Scientist: The target is a DUF86 domain-containing protein from Micrococcales, with this sequence: MTEGAGRYLRDEADYATDDEERTYREDRGYPKNARPFSSQQTVRRLSDLLDVADRCAQIVRRGEPTFFADEIDGELLRAAAERYLISIGTVVEKLHSDYKDALPDVPWRAVTAMRNLIAHHYDKVDDEVVWQSISRRVPELVDALGLTGGVCDAVLPPHLRNQALRPSDPFPGSTP

The starting minibinder is: RRRERRRRIRERADILIFYFGLTDREADELDALSEDDVEALYELFEEAKESDDPDESDRRFRRALRRAAARR

Backbone model:
């Protein structure tokens, strides 16, 4: 199993073209093959996560008895919840390590474990686990990421907000 | 048989990490525990599913995890 290096296939090797960025990352202890951080990409992924979390909240508002009902309505809600949890896990997997490293108290492994358990074919995940996740873990994740009030550039750690606006921008005249 | 037991223990550990929203540090602590300790903690998960007080269940689990990790 190739560990992170294979996942971050760089653009990468031929990124001899990207030596400056590679050196910068190595100096900060980042993996050699990691892609550059993008605040725009991160904000977009967080917006996607919040949208899916809202779908989970809509399921929760239908009520616990409806979610566990032994009939088609309950089956559809449970299937949708599992799909949304996988989507959340996929978004989190795609978040840049710089962002995750800046938020070490967020339960990143728990989100990954959830996605992997649900995506496996061997056994259906226990419905009580799914309910706990959408009713408690997802809202806690949203809160831990600072997304309760929505997504904006200010939700990023301060040292990551300026990465997309490096001085090499050829059109710096677009000042506010 | 022994491989099947290990697989169940790994899966149970992953369920605990996920269900209780363990931090990455807490997940590392869990990974270092014996199979017997993981099974004992899994019993707390089974109790938590039937509990009316999920906040207390979370606190009980974390306390038990820390005590097991300290004995290591």
């Amino acid at each position: 199993m190739t560990e992170g290096a294979g996942r971050y296939l760089r653009d990468e090797a031929d990124y001899a073209t990207d030596d400056e960025e590679r050196t910068y990352r190595e100096d900060r202890g980042y993996p050699k093959n990691a892609r550059p951080f993008s605040s725009q990409q991160t904000v977009r992924r967080l917006s996607d996560l919040l949208d899916v979390a809202d779908r989970c909240a809509q399921i929760v508002r239908r009520g616990e008895p409806t979610f566990f009902a032994d009939e088609i309505d309950g089956e559809l809600l449970r299937a949708a919840a599992e799909r949304y949890l996988i989507s959340i896990g996929t978004v989190v997997e795609k978040l840049h390590s710089d962002y995750k490293d800046a938020l070490p108290d967020v339960p990143w492994r728990a989100v990954t474990a959830m996605r992997n358990l649900i995506a496996h074919h061997y056994d259906k995940v226990d419905d009580e686990v799914v309910w706990q996740s959408i009713s408690r873990r997802v809202p806690e994740l949203v809160d831990a990421l600072g997304l309760t009030g929505g997504v904006c550039d200010a939700v990023l750690p301060p040292h990551l907000r300026n990465q997309a606006l490096r001085p090499s921008d050829p059109f710096p005249g677009s000042t506010p | 048989r022994r491989r099947e037991r290990r697989r169940r223990i790994r899966e149970r550990a992953d369920i605990l990490i996920f269900y209780f929203g363990l931090t990455d540090r807490e997940a590392d602590e869990l990974d270092a525990l014996s199979e017997d300790d993981v099974e004992a903690l899994y019993e707390l998960f089974e109790e938590a599913k039937e509990s009316d007080d999920p906040d207390e269940s979370d606190r009980r689990f974390r306390r038990a995890l820390r005590r097991a990790a300290a004995r290591r």

Colleague: All structures and outcomes here are computed predictions, not assay measurements.

Scientist: Give a verdict on F18Y with D24M: tighter, looser, or same binding?

Colleague: Looser, by prediction. In the binder's first helix, Phe18 lies against target Met114, Leu117, Val129 and Ser133; tyrosine trades the serine for Ala113. In the second helix, Asp24 hydrogen-bonds to the backbone of target Trp108 and Arg109, which methionine can only lean against. Binder Phe20 also loses a backbone hydrogen bond to target Arg137. Either mutation could be responsible.

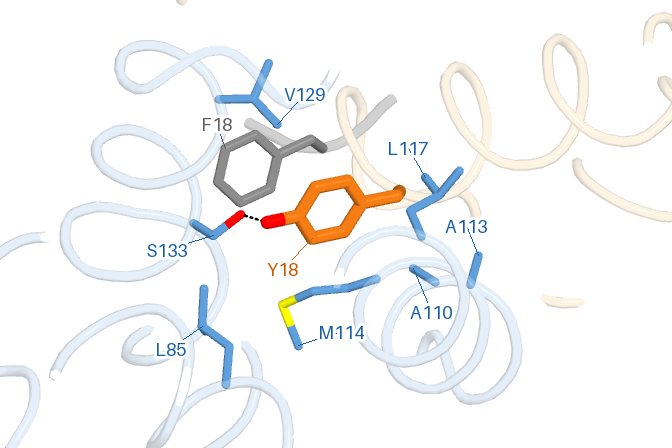
F18Y near target Met114, Leu117 and Val129, with the old side chain gray, the new one orange and target residues blue. The close-ups each come from a single predicted structure, whose polar contacts are dashed; a bond that most other predictions lack is treated as absent in the text.

Scientist: Evaluate the effect of I15L and Y19W on affinity.

Colleague: No discernible effect is predicted. Both sit in the first helix. Leucine keeps isoleucine's contact with target Leu117 and adds Val129. Tryptophan, like tyrosine, covers target Val129 and Gln132, and gains a backbone hydrogen bond to Gln132. Binder Phe20 again loses its bond to target Arg137, so that loss need not be costly. The baseline stays.

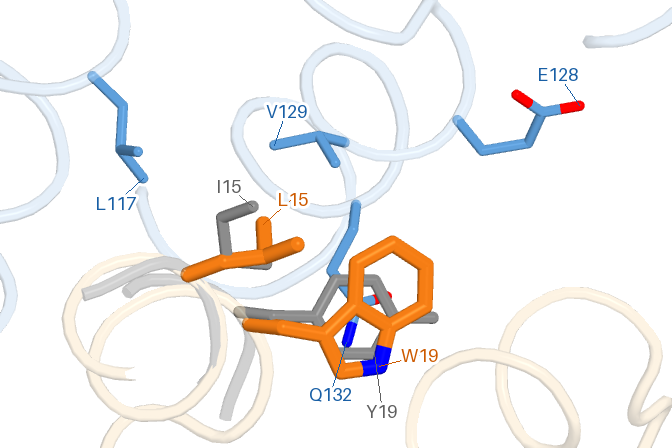
Y19W and I15L beside target Leu117, Val129 and Gln132.

Scientist: Where does the mutant with E11L and L22I land relative to the baseline?

Colleague: Above it in the predictions, so both mutations carry forward. Glu11, in the first helix, sat near the like charge of target Asp123; leucine instead rests against target Leu117 and His121. Binder loop residue 22 only grazes target Pro107 and Ala110 either way. Replacing repulsion with nonpolar contact is a plausible explanation, though neither mutation is tested alone.

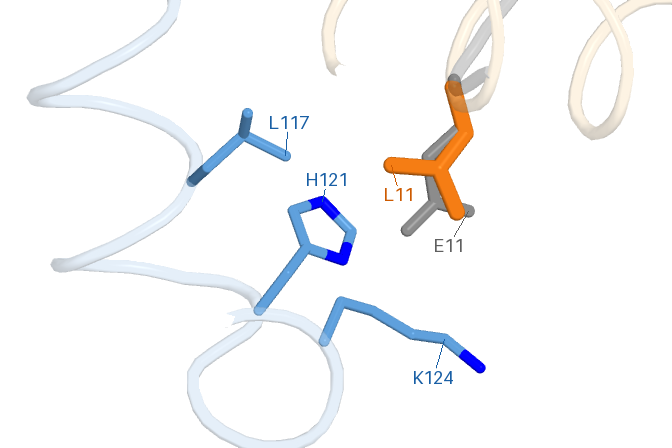
E11L near target Leu117, His121 and Lys124, with the old binder laid onto the new pose.

Scientist: If R3Q and D58E were made, would binding suffer?

Colleague: Yes, it is predicted to suffer. Binder residue 3 has no lasting contact in either form. In the fourth helix, Glu58 keeps aspartate's salt bridges to target Arg136 and Arg137 and escapes the nearby negative charge of Glu140. That looks harmless, so the contacts don't explain the decline.

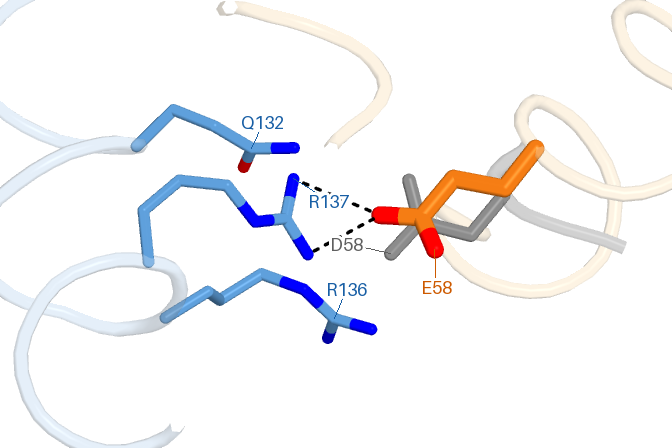
D58E beside target Gln132, Arg136 and Arg137.

Scientist: Would F20H tighten or loosen the grip on the target?

Colleague: Loosen it greatly, in the model. Phe20, at the end of the first helix, bonded to target Arg137 through the backbone. Histidine instead meets target Arg136 and Glu140, and the binder docks differently. Phenylalanine may help hold the binder in a shape that fits.

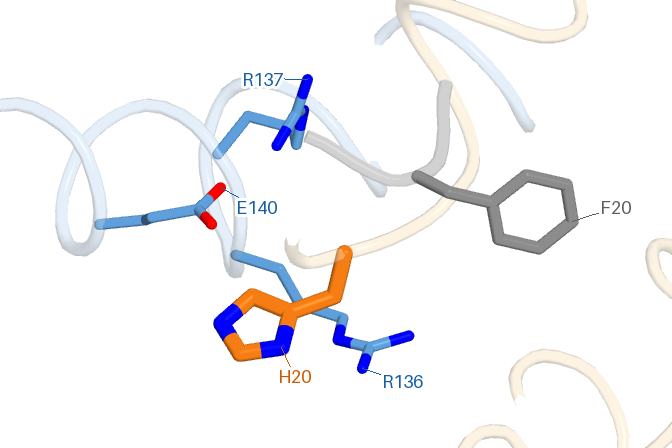
F20H near target Arg136, Arg137 and Glu140.

Scientist: And your verdict on D24N?

Colleague: Predicted binding is looser. Asparagine keeps the contacts with target Trp108 and Arg109, including the hydrogen bonds to their backbone. Removing a negative charge beside arginine might matter on this baseline, but no lost contact accounts for it.

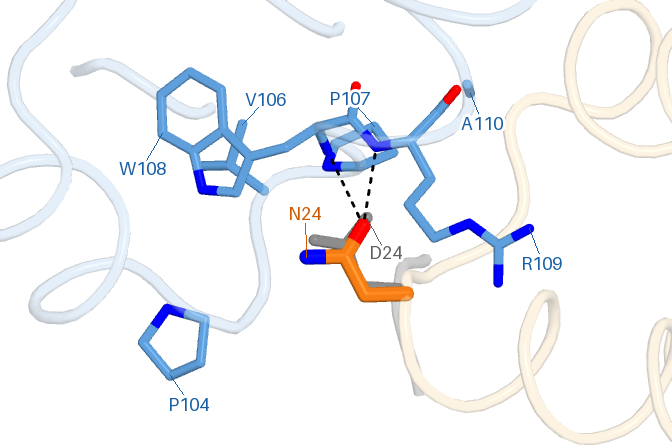
D24N beside target Pro107, Trp108 and Arg109.

Scientist: How do F18Y and F20L together affect affinity?

Colleague: Predicted affinity falls sharply. Tyr18 hydrogen-bonds to target Ser133 and reaches Arg137, while Leu20 has no stable contact. The binder moves, breaking its Lys49 salt bridge to target Asp126 and its Phe45 contact with target Val129. The two mutations can't be separated, but a new hydrogen bond evidently doesn't guarantee a better fit.

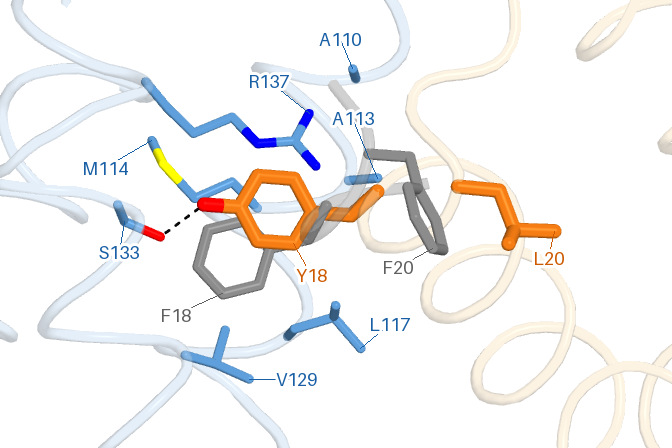
F18Y, from the mutant with F20L, near target Met114, Ser133 and Arg137.

Scientist: Where does A27Q land?

Colleague: Far below the baseline, as computed. Ala27, in the second helix, lies against target Arg109. Glutamine does too, but its neighbors rearrange: binder Asp24 gains a salt bridge to that arginine and loses its bond to target Trp108, while binder Ile17 loses touch with the arginine. The longer side chain probably crowds this spot.

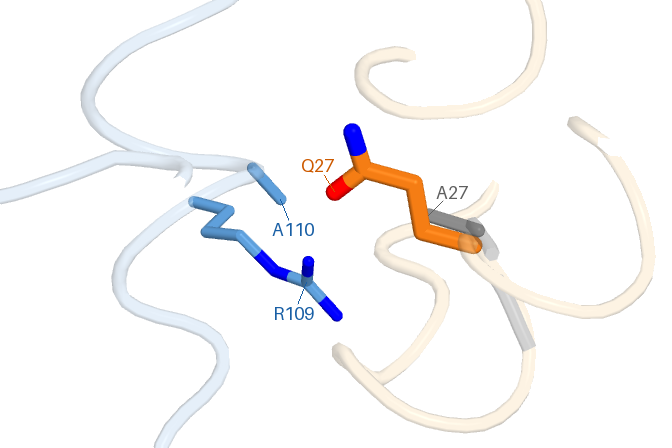
A27Q by target Arg109 and Ala110, with the old binder laid onto the new pose.

Scientist: Would binding suffer with F18A?

Colleague: No, it is actually predicted to improve, and F18A joins the baseline. Alanine keeps target Ala113 and Met114 but gives up Leu117, Val129 and Ser133. Fewer contacts don't explain a gain by themselves. Perhaps the ring was too bulky for the helix to settle comfortably, which would also fit the poor showing of both Tyr18 mutants.

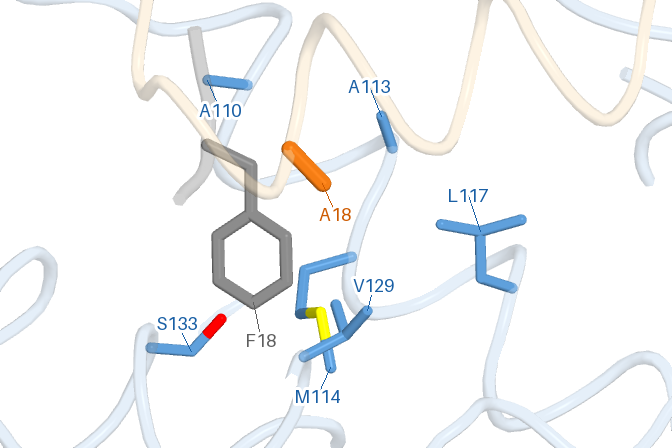
F18A facing target Ala113, Met114, Leu117 and Val129.

Scientist: Would F20H with D24N tighten or loosen the grip now?

Colleague: The modelled grip is much looser. Binder residue 20 only brushes target Arg137, before and after. Asn24 adds backbone bonds with target Pro104 and Val106 but loses the one to Trp108, and the binder changes position. I suspect the histidine, since F20H alone was so damaging earlier.

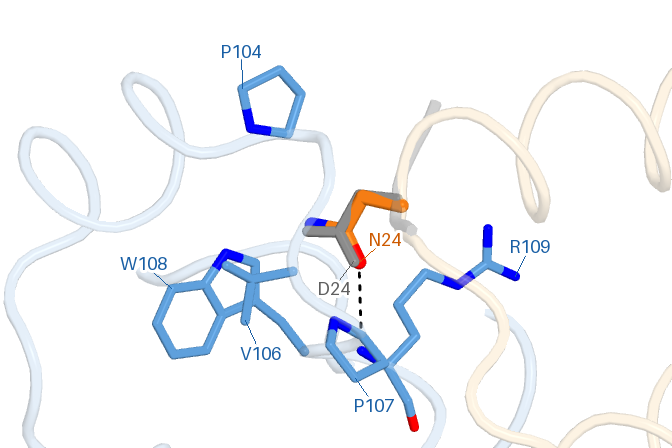
D24N near target Pro104, Val106, Trp108 and Arg109, with the old binder laid onto the new pose.

Scientist: Tighter, looser or the same for Y19F with D24N?

Colleague: The same, by prediction. Phe19 preserves tyrosine's contacts with target Val129 and Gln132 and the backbone bond to Arg137. Asn24 keeps the bonds to the backbone of target Trp108 and Arg109 and adds Pro104 and Val106. Its amide can donate as well as accept hydrogen bonds, which may suit that exposed backbone.

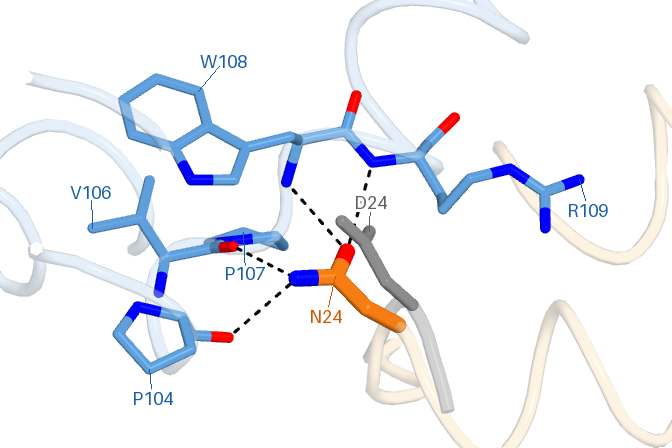
D24N alongside target residues Pro104 and Val106 through Arg109.

Scientist: Evaluate A13K combined with Y19F.

Colleague: Computed affinity shows no discernible change. Residue 13, in the binder's first helix, doesn't engage the target as alanine or lysine, and Phe19 retains tyrosine's contacts. Binder Arg10 no longer sits near the like charge of target Arg109, without evident benefit.

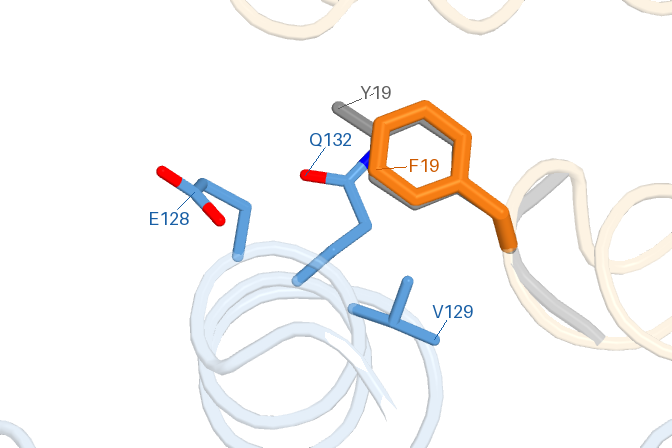
Y19F near target Glu128, Val129 and Gln132.

Scientist: Where does Y19F land on its own?

Colleague: On par in the predictions. The ring still covers target Val129 and Gln132, although the backbone bond to Arg137 disappears. Tyrosine's hydroxyl seems dispensable, with the aromatic surface likely doing the work.

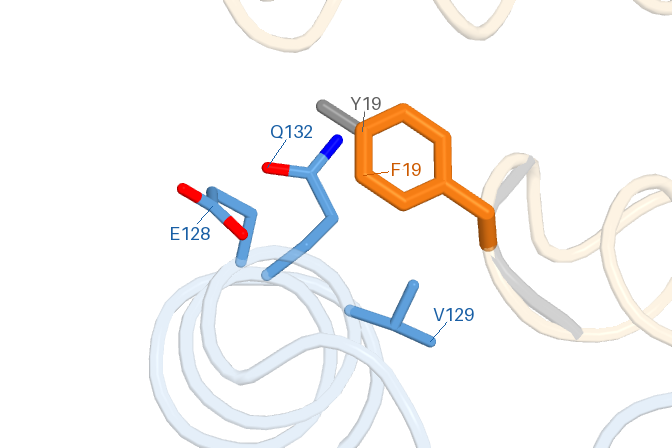
Y19F with target Glu128, Val129 and Gln132.

Scientist: If D24N alone were made on this baseline, would binding suffer?

Colleague: No, it is expected to hold steady. Asn24 again extends aspartate's hydrogen bonding to the backbone of target Pro104 and Val106. This mutation was unfavorable before F18A, when it lacked those bonds, so they may offset the lost charge. A mutation's effect can depend on the rest of the binder. Asp24 stays.

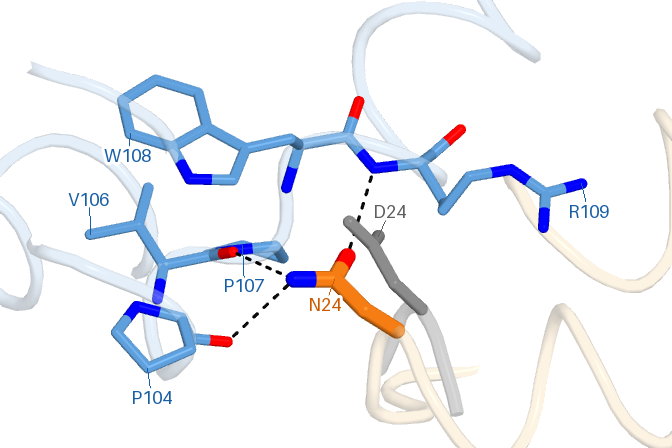
D24N next to target Pro104, Val106, Trp108 and Arg109.

Scientist: Would A27R tighten or loosen the grip?

Colleague: Loosen it severely, the model says. Replacing alanine puts a long, positive side chain against target Arg109. The binder is displaced, and its Asp24 loses hold of target Trp108. Repulsion may contribute, but neutral glutamine also fared badly, so size is the likelier common cause.

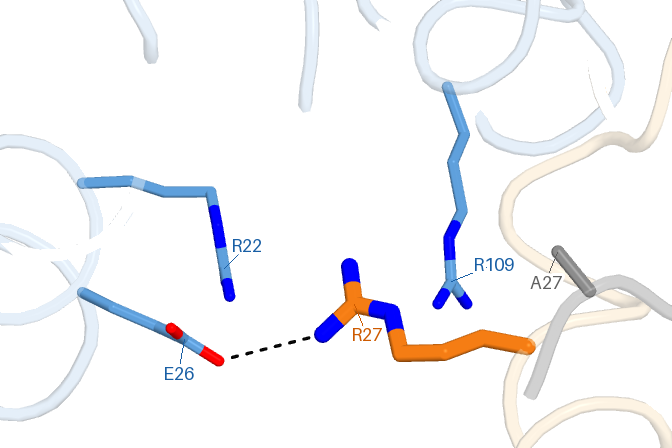
A27R near target Arg22, Glu26 and Arg109.

Scientist: What is the verdict on Y19F with I22L?

Colleague: Predicted binding is the same. Phe19 keeps tyrosine's contacts, and restoring leucine to the binder's loop leaves the same faint touch on target Pro107 and Ala110. Since Y19F alone is neutral, this suggests E11L drove the earlier gain with L22I.

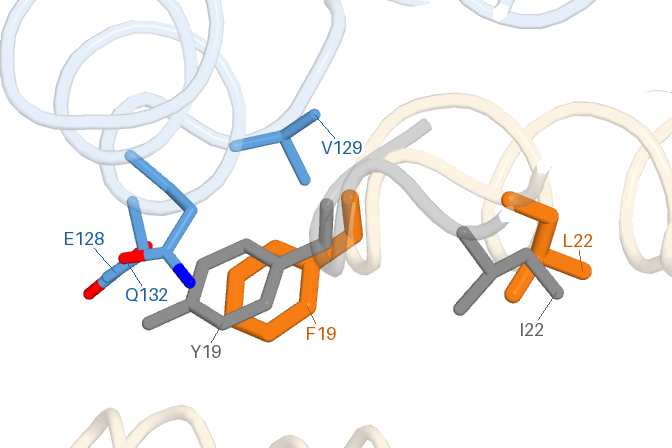
Y19F, from the mutant with I22L, beside target Glu128, Val129 and Gln132.

Scientist: How do R3I and D55K affect affinity?

Colleague: Not discernibly, as computed. Binder residue 3 still has no persistent contact. In the fourth helix, Lys55 gives up aspartate's salt bridge to target Arg136 and scarcely reaches it. That bridge appears expendable, perhaps because binder Asp58 also pairs with this arginine.

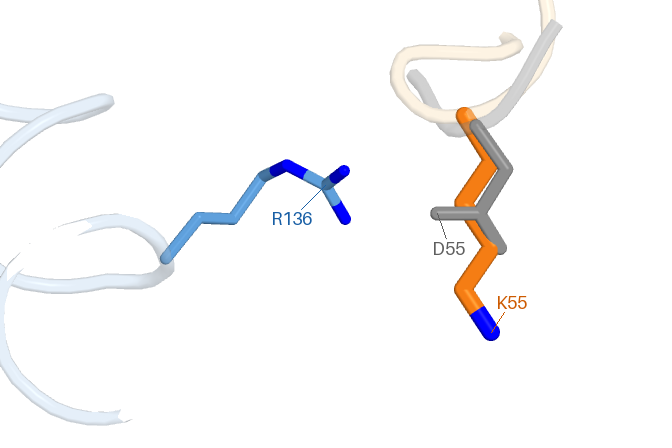
D55K beside target Arg136.

Scientist: Which design comes out best overall?

Colleague: The one carrying E11L, F18A and L22I, which has a confidently modelled interface and is predicted to bind far better than the start: RRRERRRRIRLRADILIAYFGITDREADELDALSEDDVEALYELFEEAKESDDPDESDRRFRRALRRAAARR

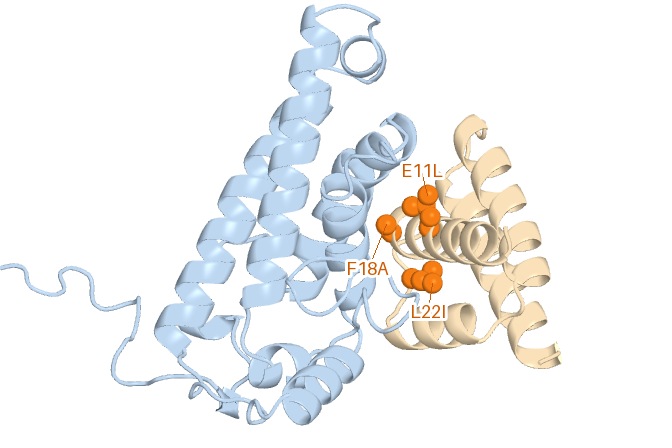
The final complex, with the target pale blue, the binder pale orange and side chains that differ from the start as orange spheres.

Scientist: So what does this target want from a binder?

Colleague: The predictions favor a largely nonpolar first helix. Binder Ile15 meets target Leu117, Ile17 meets target Arg109, Ala110 and Ala113, and a small alanine at 18 faces target Ala113 and Met114. An aromatic ring at 19 suits target Val129 and Gln132. Leucine seems preferable to glutamate at 11, probably by removing repulsion, since its own contacts don't persist in the final model.

Around that patch, the favored design offers complementary charges: binder Asp28 and Asp31 to target Arg109, Asp58 to target Arg136 and Arg137, and Lys49 to target Asp126. Most are never varied, so their individual worth is uncertain. Position 24 wants a side chain that hydrogen-bonds to the backbone of target Trp108 and Arg109, with aspartate the safer choice.

The predictions argue against bulky rings at 18, long side chains at 27, and replacing Phe20, even though it hardly contacts the target.